Interviewer: The target is a DUF1834 family protein from Parabacteroides, possibly a single domain of it: MKHILEAVMERLQEQVPDLRYIAEDWGQLDFYNDAPPVKFPCALISVSNIKFESQTAGTRWATMTILIRVADAPAVSGTMAAPEAYRNRAFAIFDLMDTIGNVLYAFGGDEFNELEQKTITHYSREDAIREYAMLFETEYAIDSE

The starting antibody Fv, numbered sequentially along each chain, is: VH: EVQLVESGGGLVQPGGSLRLSCAASEFSFSRYRMSWVRQAPGKGLEWVSVILALGYTNYADSVKGRFTISRDNSKNTLYLQMNSLRAEDTGVYYCARSSIIDGDYWGQGTLVTVSS VL: DIQMTQSPSSLSASVGDRVTITCQASQDVYLDLNWYQQKPGKAPKLLIFDITKLQTGVPSRFSASGSGTDFTFTISSLQPEDIATYYCHQDDFLSSTFGQGTRLEIK

Folding the sequences together gives this model.
């Protein structure tokens, strides 16, 4: 379980250099005093769900759902009336999510299957932070102790 | 080790044009955000422009519409095309690379003088 | 967009003194607050990143603190080689802003 998350974080660090903060989600965007202790744009990774299943020949499988919160705090308008550079800044989060999706779609290892992108969900916030949640699934075999 | 070498500075008349180059080596150039920062004689540092790995660009208000940042990844070279130069554009121009992973690197700068 | 205001603009202190420079941002800068040192005729050198973290090779007499919009840079015991101009710096994805600088001299 732990090394699957580490592999995803390392993959993003290597392949998505415009992400300025990549970390396990411990509530950086939710529970803070003055300001979230992050850089933008950022990706916060967590496990949202694990489903255990019985399989043939006594091998058990787990389906892991990985949540990636992608967030940005642009100070510019993305309207069509804005200068192109301002629109590019405001819309950069969408290109980042496309890149993250492409980088992770083909990604797997010896210990886990290739990730499958499931959803992208927008979360409205009361502050100037824009946030989307990207959901991925993978499977891995559970070894006996 | 990361190396950034600026070139193309010199003396130019107001209204003229100049193209700065920054030759990059010892890192995977195409994967990094690159910036230009300038410093007028006796003055502080002023950010000029940035180009992202994604290809997005941005400029300080003082140069917007006159300067164009670009990169040629096949030559590991960053460019700054400076048009409609003014006396206040005089200064040392640095290229810089910043990275979450690999730290901060600056060239030694190239001098641009805009004078009659 | 973001303005960075440093105080003081110049400072004179004796070897061994504690030196404090402040920086105020016009809006939240999150972790995007750095401190640079620049000696005459040289490129700037990063001392502190992510508000408080020392760059590799930077002496422990340098430190920094702050959050939100208010930040402080400290030299605990000033040394002769610390003569330089110091800048706070905000780095936002597609833009960046330097403070106007604090010129530090030794009495």
């Amino acid at each position: 379980m732990k090394h699957i998350l580490e592999a995803v974080m390392e993959r993003l660090q290597e392949q998505v250099p415009d992400l300025r903060y990549i970390a396990e989600d411990w509530g950086q965007l939710d529970f803070y005093n003055d300001a979230p202790p992050v850089k933008f744009p950022c990706a916060l990774i967590s496990v949202s769900n694990i489903k255990f299943e019985s399989q043939t020949a006594g091998t058990r499988w787990a389906t892991m759902t990985i949540l990636i919160r992608v967030a940005d705090a642009p100070a510019v308008s993305g309207t069509m009336a804005a200068p192109e550079a301002y629109r590019n800044r405001a819309f950069a989060i969408f290109d980042l999510m496309d890149t993250i999706g492409n980088v992770l779609y083909a990604f797997g290892g010896d210990e886990f299957n290739e990730l499958e992108q499931k959803t992208i969900t927008h979360y409205s916030r009361e502050d100037a932070i824009r946030e989307y949640a990207m959901l991925f699934e993978t499977e891995y075999a559970i070894d006996s102790e | 080790e990361v190396q950034l070498v600026e070139s193309g500075g010199g003396l130019v008349q107001p209204g003229g044009s100049l193209r700065l180059s920054c030759a990059a080596s010892e890192f995977s150039f195409s994967r990094y955000r690159m910036s230009w920062v300038r410093q007028a004689p006796g003055k502080g540092l002023e950010w000029v422009s940035v180009i992202l790995a994604l290809g997005y660009t941005n400029y300080a208000d003082s140069v917007k519409g006159r300067f164009t940042i670009s990169r040629d990844n096949s030559k590991n070279t960053l460019y700054l095309q400076m048009n409609s130069l003014r006396a206040e554009d005089t200064g040392v121009y640095y290229c810089a690379r910043s990275s979450i992973i690999d730290g901060d690197y600056w060239g030694q700068g190239t001098l641009v003088t805009v004078s009659s | 967009d973001i303005q960075m205001t440093q105080s003081p603009s110049s400072l004179s202190a004796s070897v061994g003194d504690r030196v404090t420079i402040t920086c105020q941002a016009s809006q939240d800068v999150y972790l995007d607050l750095n401190w640079y040192q620049q000696k005459p005729g040289k490129a700037p050198k990063l001392l502190i990143f992510d508000i408080t973290k020392l760059q590799t090779g930077v002496p422990s007499r340098f430190s920094a603190s702050g959050s939100g919009t208010d930040f402080t840079f400290t030299i605990s015991s000033l040394q002769p080689e610390d003569i330089a101009t110091y800048y706070c710096h905000q780095d936002d994805f597609l833009s960046s802003t330097f403070g106007q600088g604090t010129r530090l001299e030794i009495k």

Where is the site?

Designer: It spans target loops around P17 to R20 and D34 to P41, the strand at Y21 and I22, and helical residues including Q13, R89 and D95. All structures and binding effects here are computed, not measured.

Interviewer: What happens with heavy Y56F in CDR-H2 plus light D32N in CDR-L1?

Designer: The start, our reference, has no reliable pose, so their contacts are unknown. This mutant is inferior by the score. It sheds a hydroxyl and a charge, but has no reliable pose to explain the result.

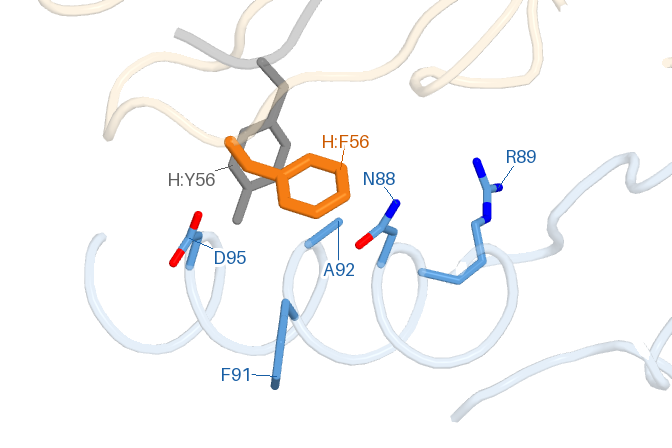
Heavy Y56F near target N88, A92 and D95, with the old side chain gray, the new one orange and target residues blue. Each close-up shows one of several predicted models, with close polar atoms joined by dashes; the description keeps to bonds found in a majority of the models.

Interviewer: And heavy L52Y, in CDR-H2?

Designer: L52's partners are also unknown. The larger, aromatic side chain is predicted to impair binding, and the placement remains too uncertain to say why.

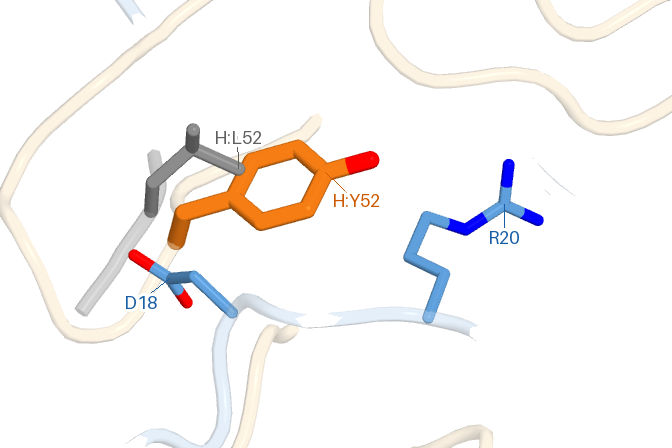
Heavy L52Y with target D18 and R20.

Interviewer: What about light D50E, in CDR-L2?

Designer: D50 has no contacts we can trust. The swap is predicted to be advantageous and enters the reference. A credible pose emerges, with E50 lying against target K39 in a salt bridge. The extra methylene probably helps the carboxylate reach.

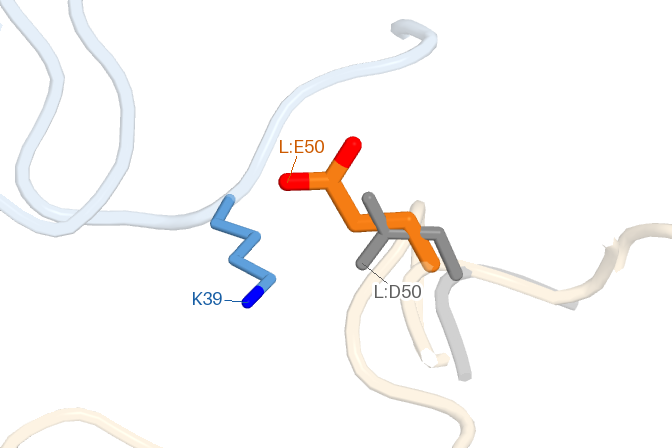
Light D50E with target K39.

Interviewer: Suppose heavy Y56P comes with light D91Y, in CDR-L3.

Designer: Y56 contacts target A92 and D95, hydrogen bonding to D95. D91 holds target R20 through a salt bridge and a backbone hydrogen bond. The modelled interaction gets much weaker, and the pose becomes uncertain. Losing either the ring or the charge could be responsible.

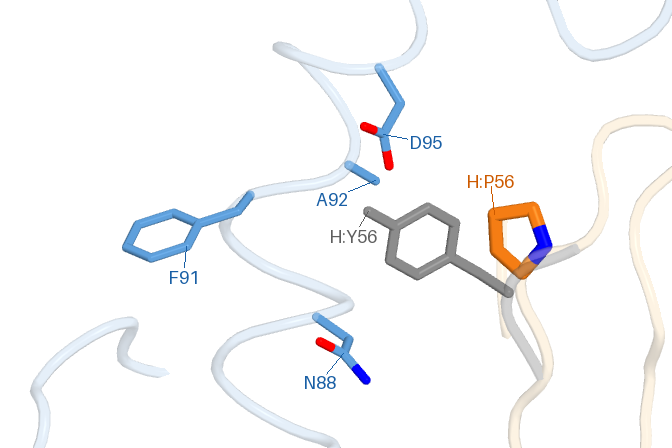
Heavy Y56P with target N88, A92 and D95.

Interviewer: How about heavy I101Q, in CDR-H3, with light L31G, in CDR-L1?

Designer: I101 rests on target Q13. L31 nestles against target Y21, P37 and V38, pairing backbones with V38. This mutant is far inferior by the score, with no dependable pose. Glycine may strip the packing and loosen the loop, though the swaps aren't separated.

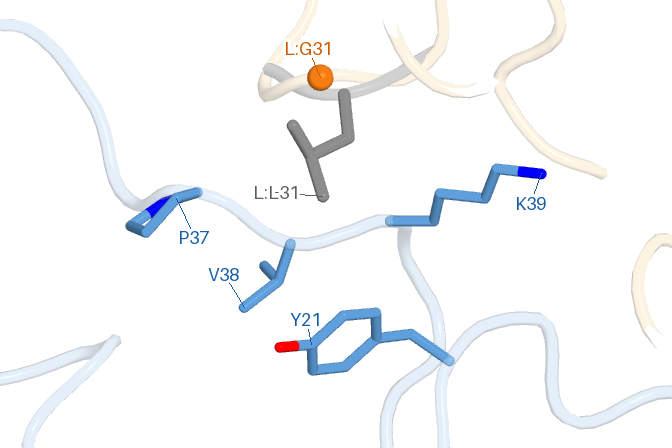
Light L31G laid onto the earlier pose, with target Y21, P37 and V38.

Interviewer: And heavy Y56T alone?

Designer: It replaces the ring that meets target A92 and D95. The swap is predicted to be highly damaging, and no clear pose survives. Threonine keeps a hydroxyl but is probably too short to reproduce tyrosine's packing and hydrogen bond.

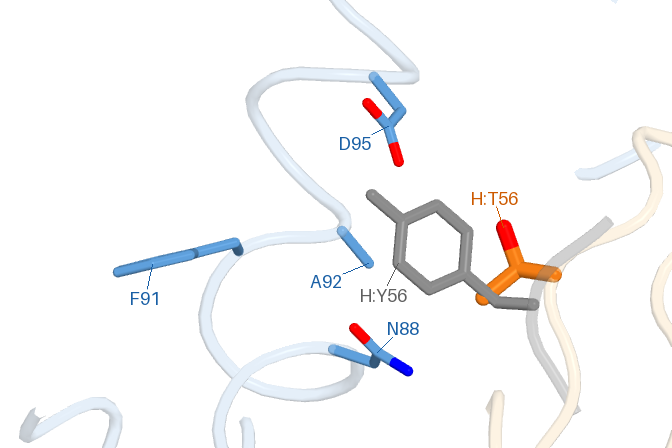
Heavy Y56T with target A92 and D95.

Interviewer: What do light F93L and L94M do in CDR-L3?

Designer: F93 touches target D18, R20, P41, R89 and A92, while L94 touches R89. The pair is predicted to improve binding, so the reference takes both. L93 keeps those partners except A92, which heavy Y56 also loses, and M94 adds target N88. Flexible aliphatic chains may fit better here, but neither swap earns individual credit.

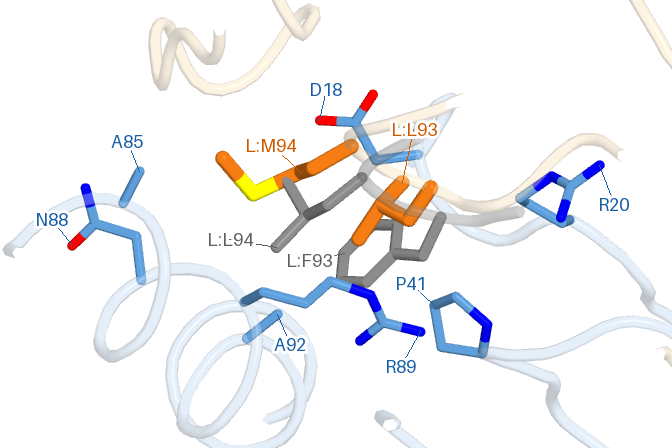
Light F93L and L94M with target R20, P41, N88 and R89.

Interviewer: What about heavy R33S, in CDR-H1?

Designer: R33 sits near target R20, positive beside positive. With serine, the modelled interaction gets much weaker and the pose is no longer trustworthy. The contacts don't explain this, since removing repulsion ought to help. Perhaps R33 supports the neighbouring loops.

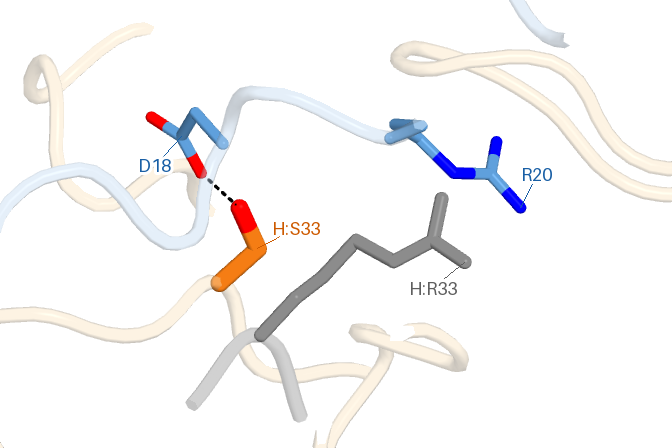
Heavy R33S with target D18 and R20.

Interviewer: Take heavy I100R, in CDR-H3, with light D28V, in CDR-L1.

Designer: I100 leans on target R20 and K39, and D28 grazes target A35. The mutant is superior by the score and becomes the reference. R100 hydrogen bonds to target Q13's backbone, while V28 only brushes target D34 and A35. Heavy L54 loses target L96. Arginine's reach may help, as may removing an acid near D34.

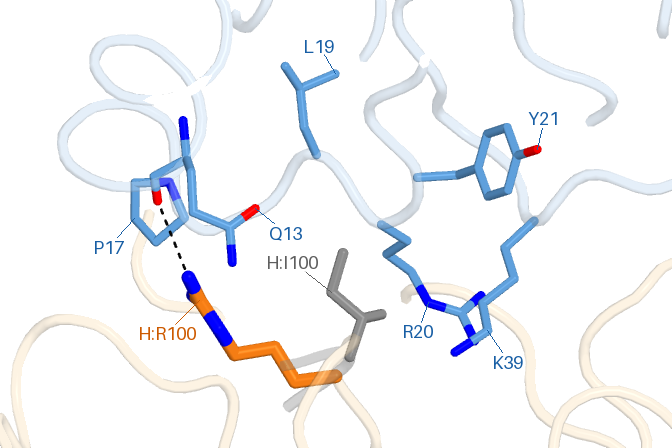
Heavy I100R with target Q13, R20 and K39.

Interviewer: What if light L31Y accompanies light L93G?

Designer: L31 sits against target Y21, P37 and V38, and L93 against target R20, P41 and R89. Together the swaps are predicted to impair binding severely, leaving no convincing pose. Tyrosine may crowd one patch, or glycine may empty the other.

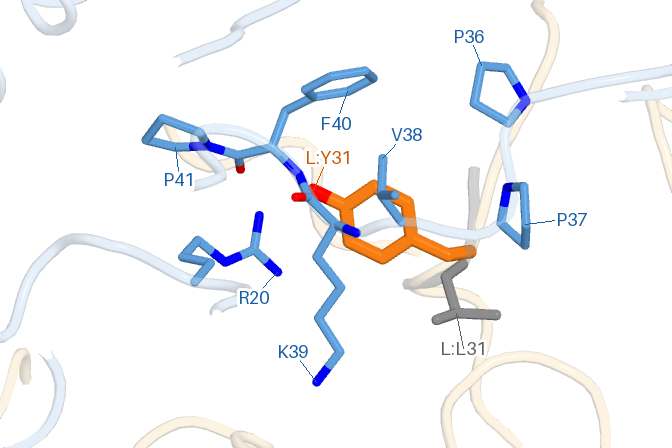
Light L31Y laid onto the earlier pose, with target P37, V38 and K39.

Interviewer: And light V29D, in CDR-L1, with light L93D?

Designer: V29 just skims target A35, and L93 has the same three partners. This combination is predicted to be very damaging, and its placement is unresolved. Despite the nearby arginines, aspartate may be a poor substitute for leucine's packing. V29D could also disturb its own loop.

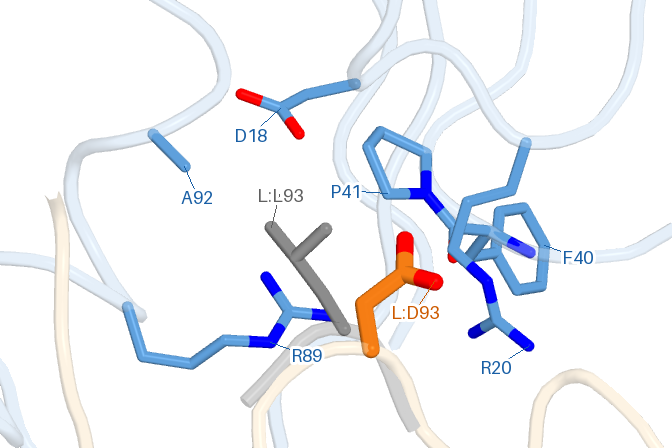
Light L93D laid onto the earlier pose, with target R20, P41 and R89.

Interviewer: How does heavy L54Q, in CDR-H2, fare with light L31F?

Designer: L54 contacts target D18 and makes a backbone hydrogen bond to it. L31 still meets target Y21, P37 and V38. By the score, the mutant is far inferior, and it lacks a reliable pose. Glycine and both aromatics at light 31 now suggest leucine's size matters, though each comes with another swap.

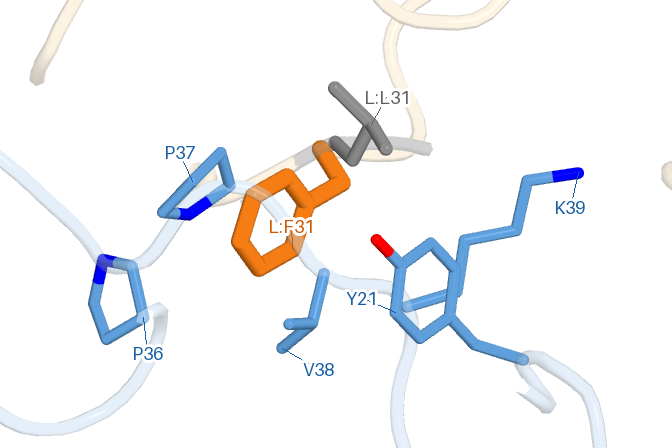
Light L31F laid onto the earlier pose, with target Y21, P37 and V38.

Interviewer: What about heavy F29V, in CDR-H1, with heavy I101Q?

Designer: F29 has no consistent target contact, and I101 rests on target Q13. The modelled interaction gets stronger, and both swaps join the reference. V29 makes no lasting contact either, but Q101 hydrogen bonds to target I22's backbone. Heavy L54 gains target D95, while heavy L52 and N58 lose target D18 and A85, respectively. The amide plausibly suits the exposed strand, though V29 could act indirectly. This also points toward light L31G as the earlier problem, although the background differs.

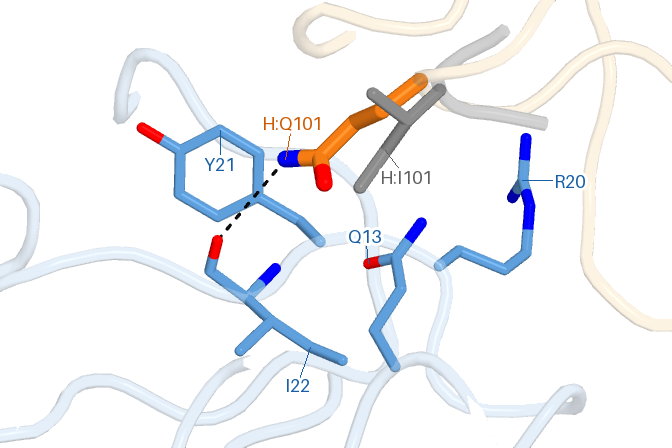
Heavy I101Q with target Q13 and I22.

Interviewer: And heavy R100F with light D92P, in CDR-L3?

Designer: R100 lies along target Q13, P17 and R20, hydrogen bonding to the backbones of the first two. D92 forms a salt bridge with target R89. The pair is predicted to impair binding greatly. F100 retains only R20, which P92 scarcely reaches. Light D32 also loses its R20 salt bridge, and light M94 loses target N88. Neither new side chain can replace the polar links, which probably explains the drop.

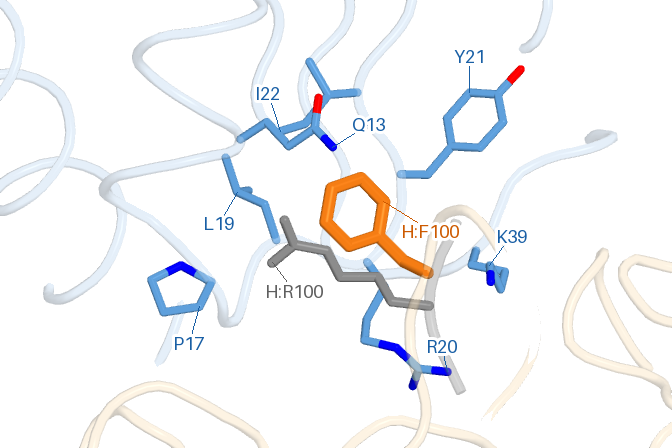
Heavy R100F with target Q13, P17 and R20.

Interviewer: What does light D32W do?

Designer: D32 forms a salt bridge with target R20 and touches target K39. The modelled interaction gets weaker. W32 contacts target K39 and F40 and hydrogen bonds to F40's backbone, while heavy N58 regains target A85. Those gains apparently don't repay the lost charge pairing.

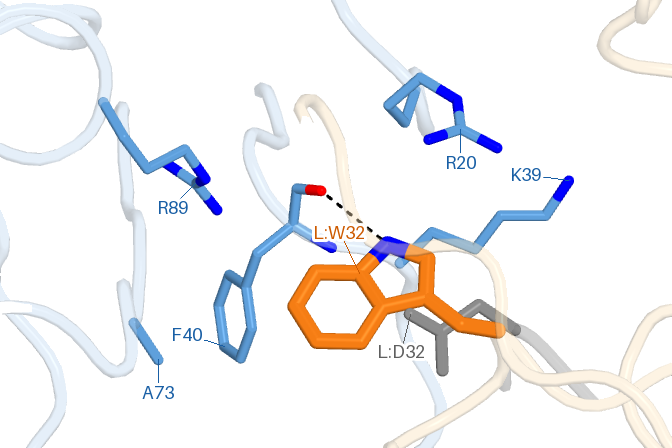
Light D32W with target R20, K39 and F40.

Interviewer: Which design comes out best overall?

Designer: The one carrying heavy F29V, I100R and I101Q with light D28V, D50E, F93L and L94M. It is far superior to the start by the score, with a confidently predicted interface.

Its sequence is: VH: EVQLVESGGGLVQPGGSLRLSCAASEFSVSRYRMSWVRQAPGKGLEWVSVILALGYTNYADSVKGRFTISRDNSKNTLYLQMNSLRAEDTGVYYCARSSRQDGDYWGQGTLVTVSS VL: DIQMTQSPSSLSASVGDRVTITCQASQVVYLDLNWYQQKPGKAPKLLIFEITKLQTGVPSRFSASGSGTDFTFTISSLQPEDIATYYCHQDDLMSSTFGQGTRLEIK

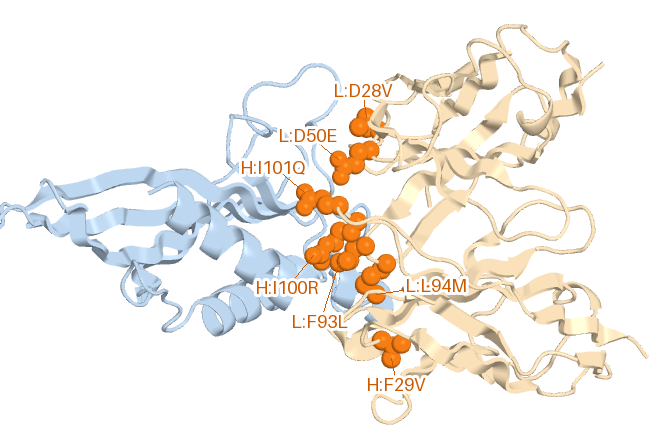
The final complex, with the target pale blue, the binder pale orange and side chains that differ from the start as orange spheres.

Interviewer: So what does this target want?

Designer: The predictions favor acids facing its basic residues: light D32 and D91 at R20, light E50 at K39, and light D92 at R89. They favor long hydrogen-bond donors, heavy R100 and Q101, for the target backbone at Q13, P17 and I22, and heavy Y56 for target D95. Aliphatic packing comes from heavy L54 and light L31, L93 and M94, while light Y30 covers target P36 and F40. Many of these preferences rest on paired swaps or modelled contacts alone.

They argue against trading salt bridges for bulk, shortening heavy Y56, resizing light L31, or putting glycine or aspartate at light 93. They also favor keeping heavy R33, despite its positive neighbour.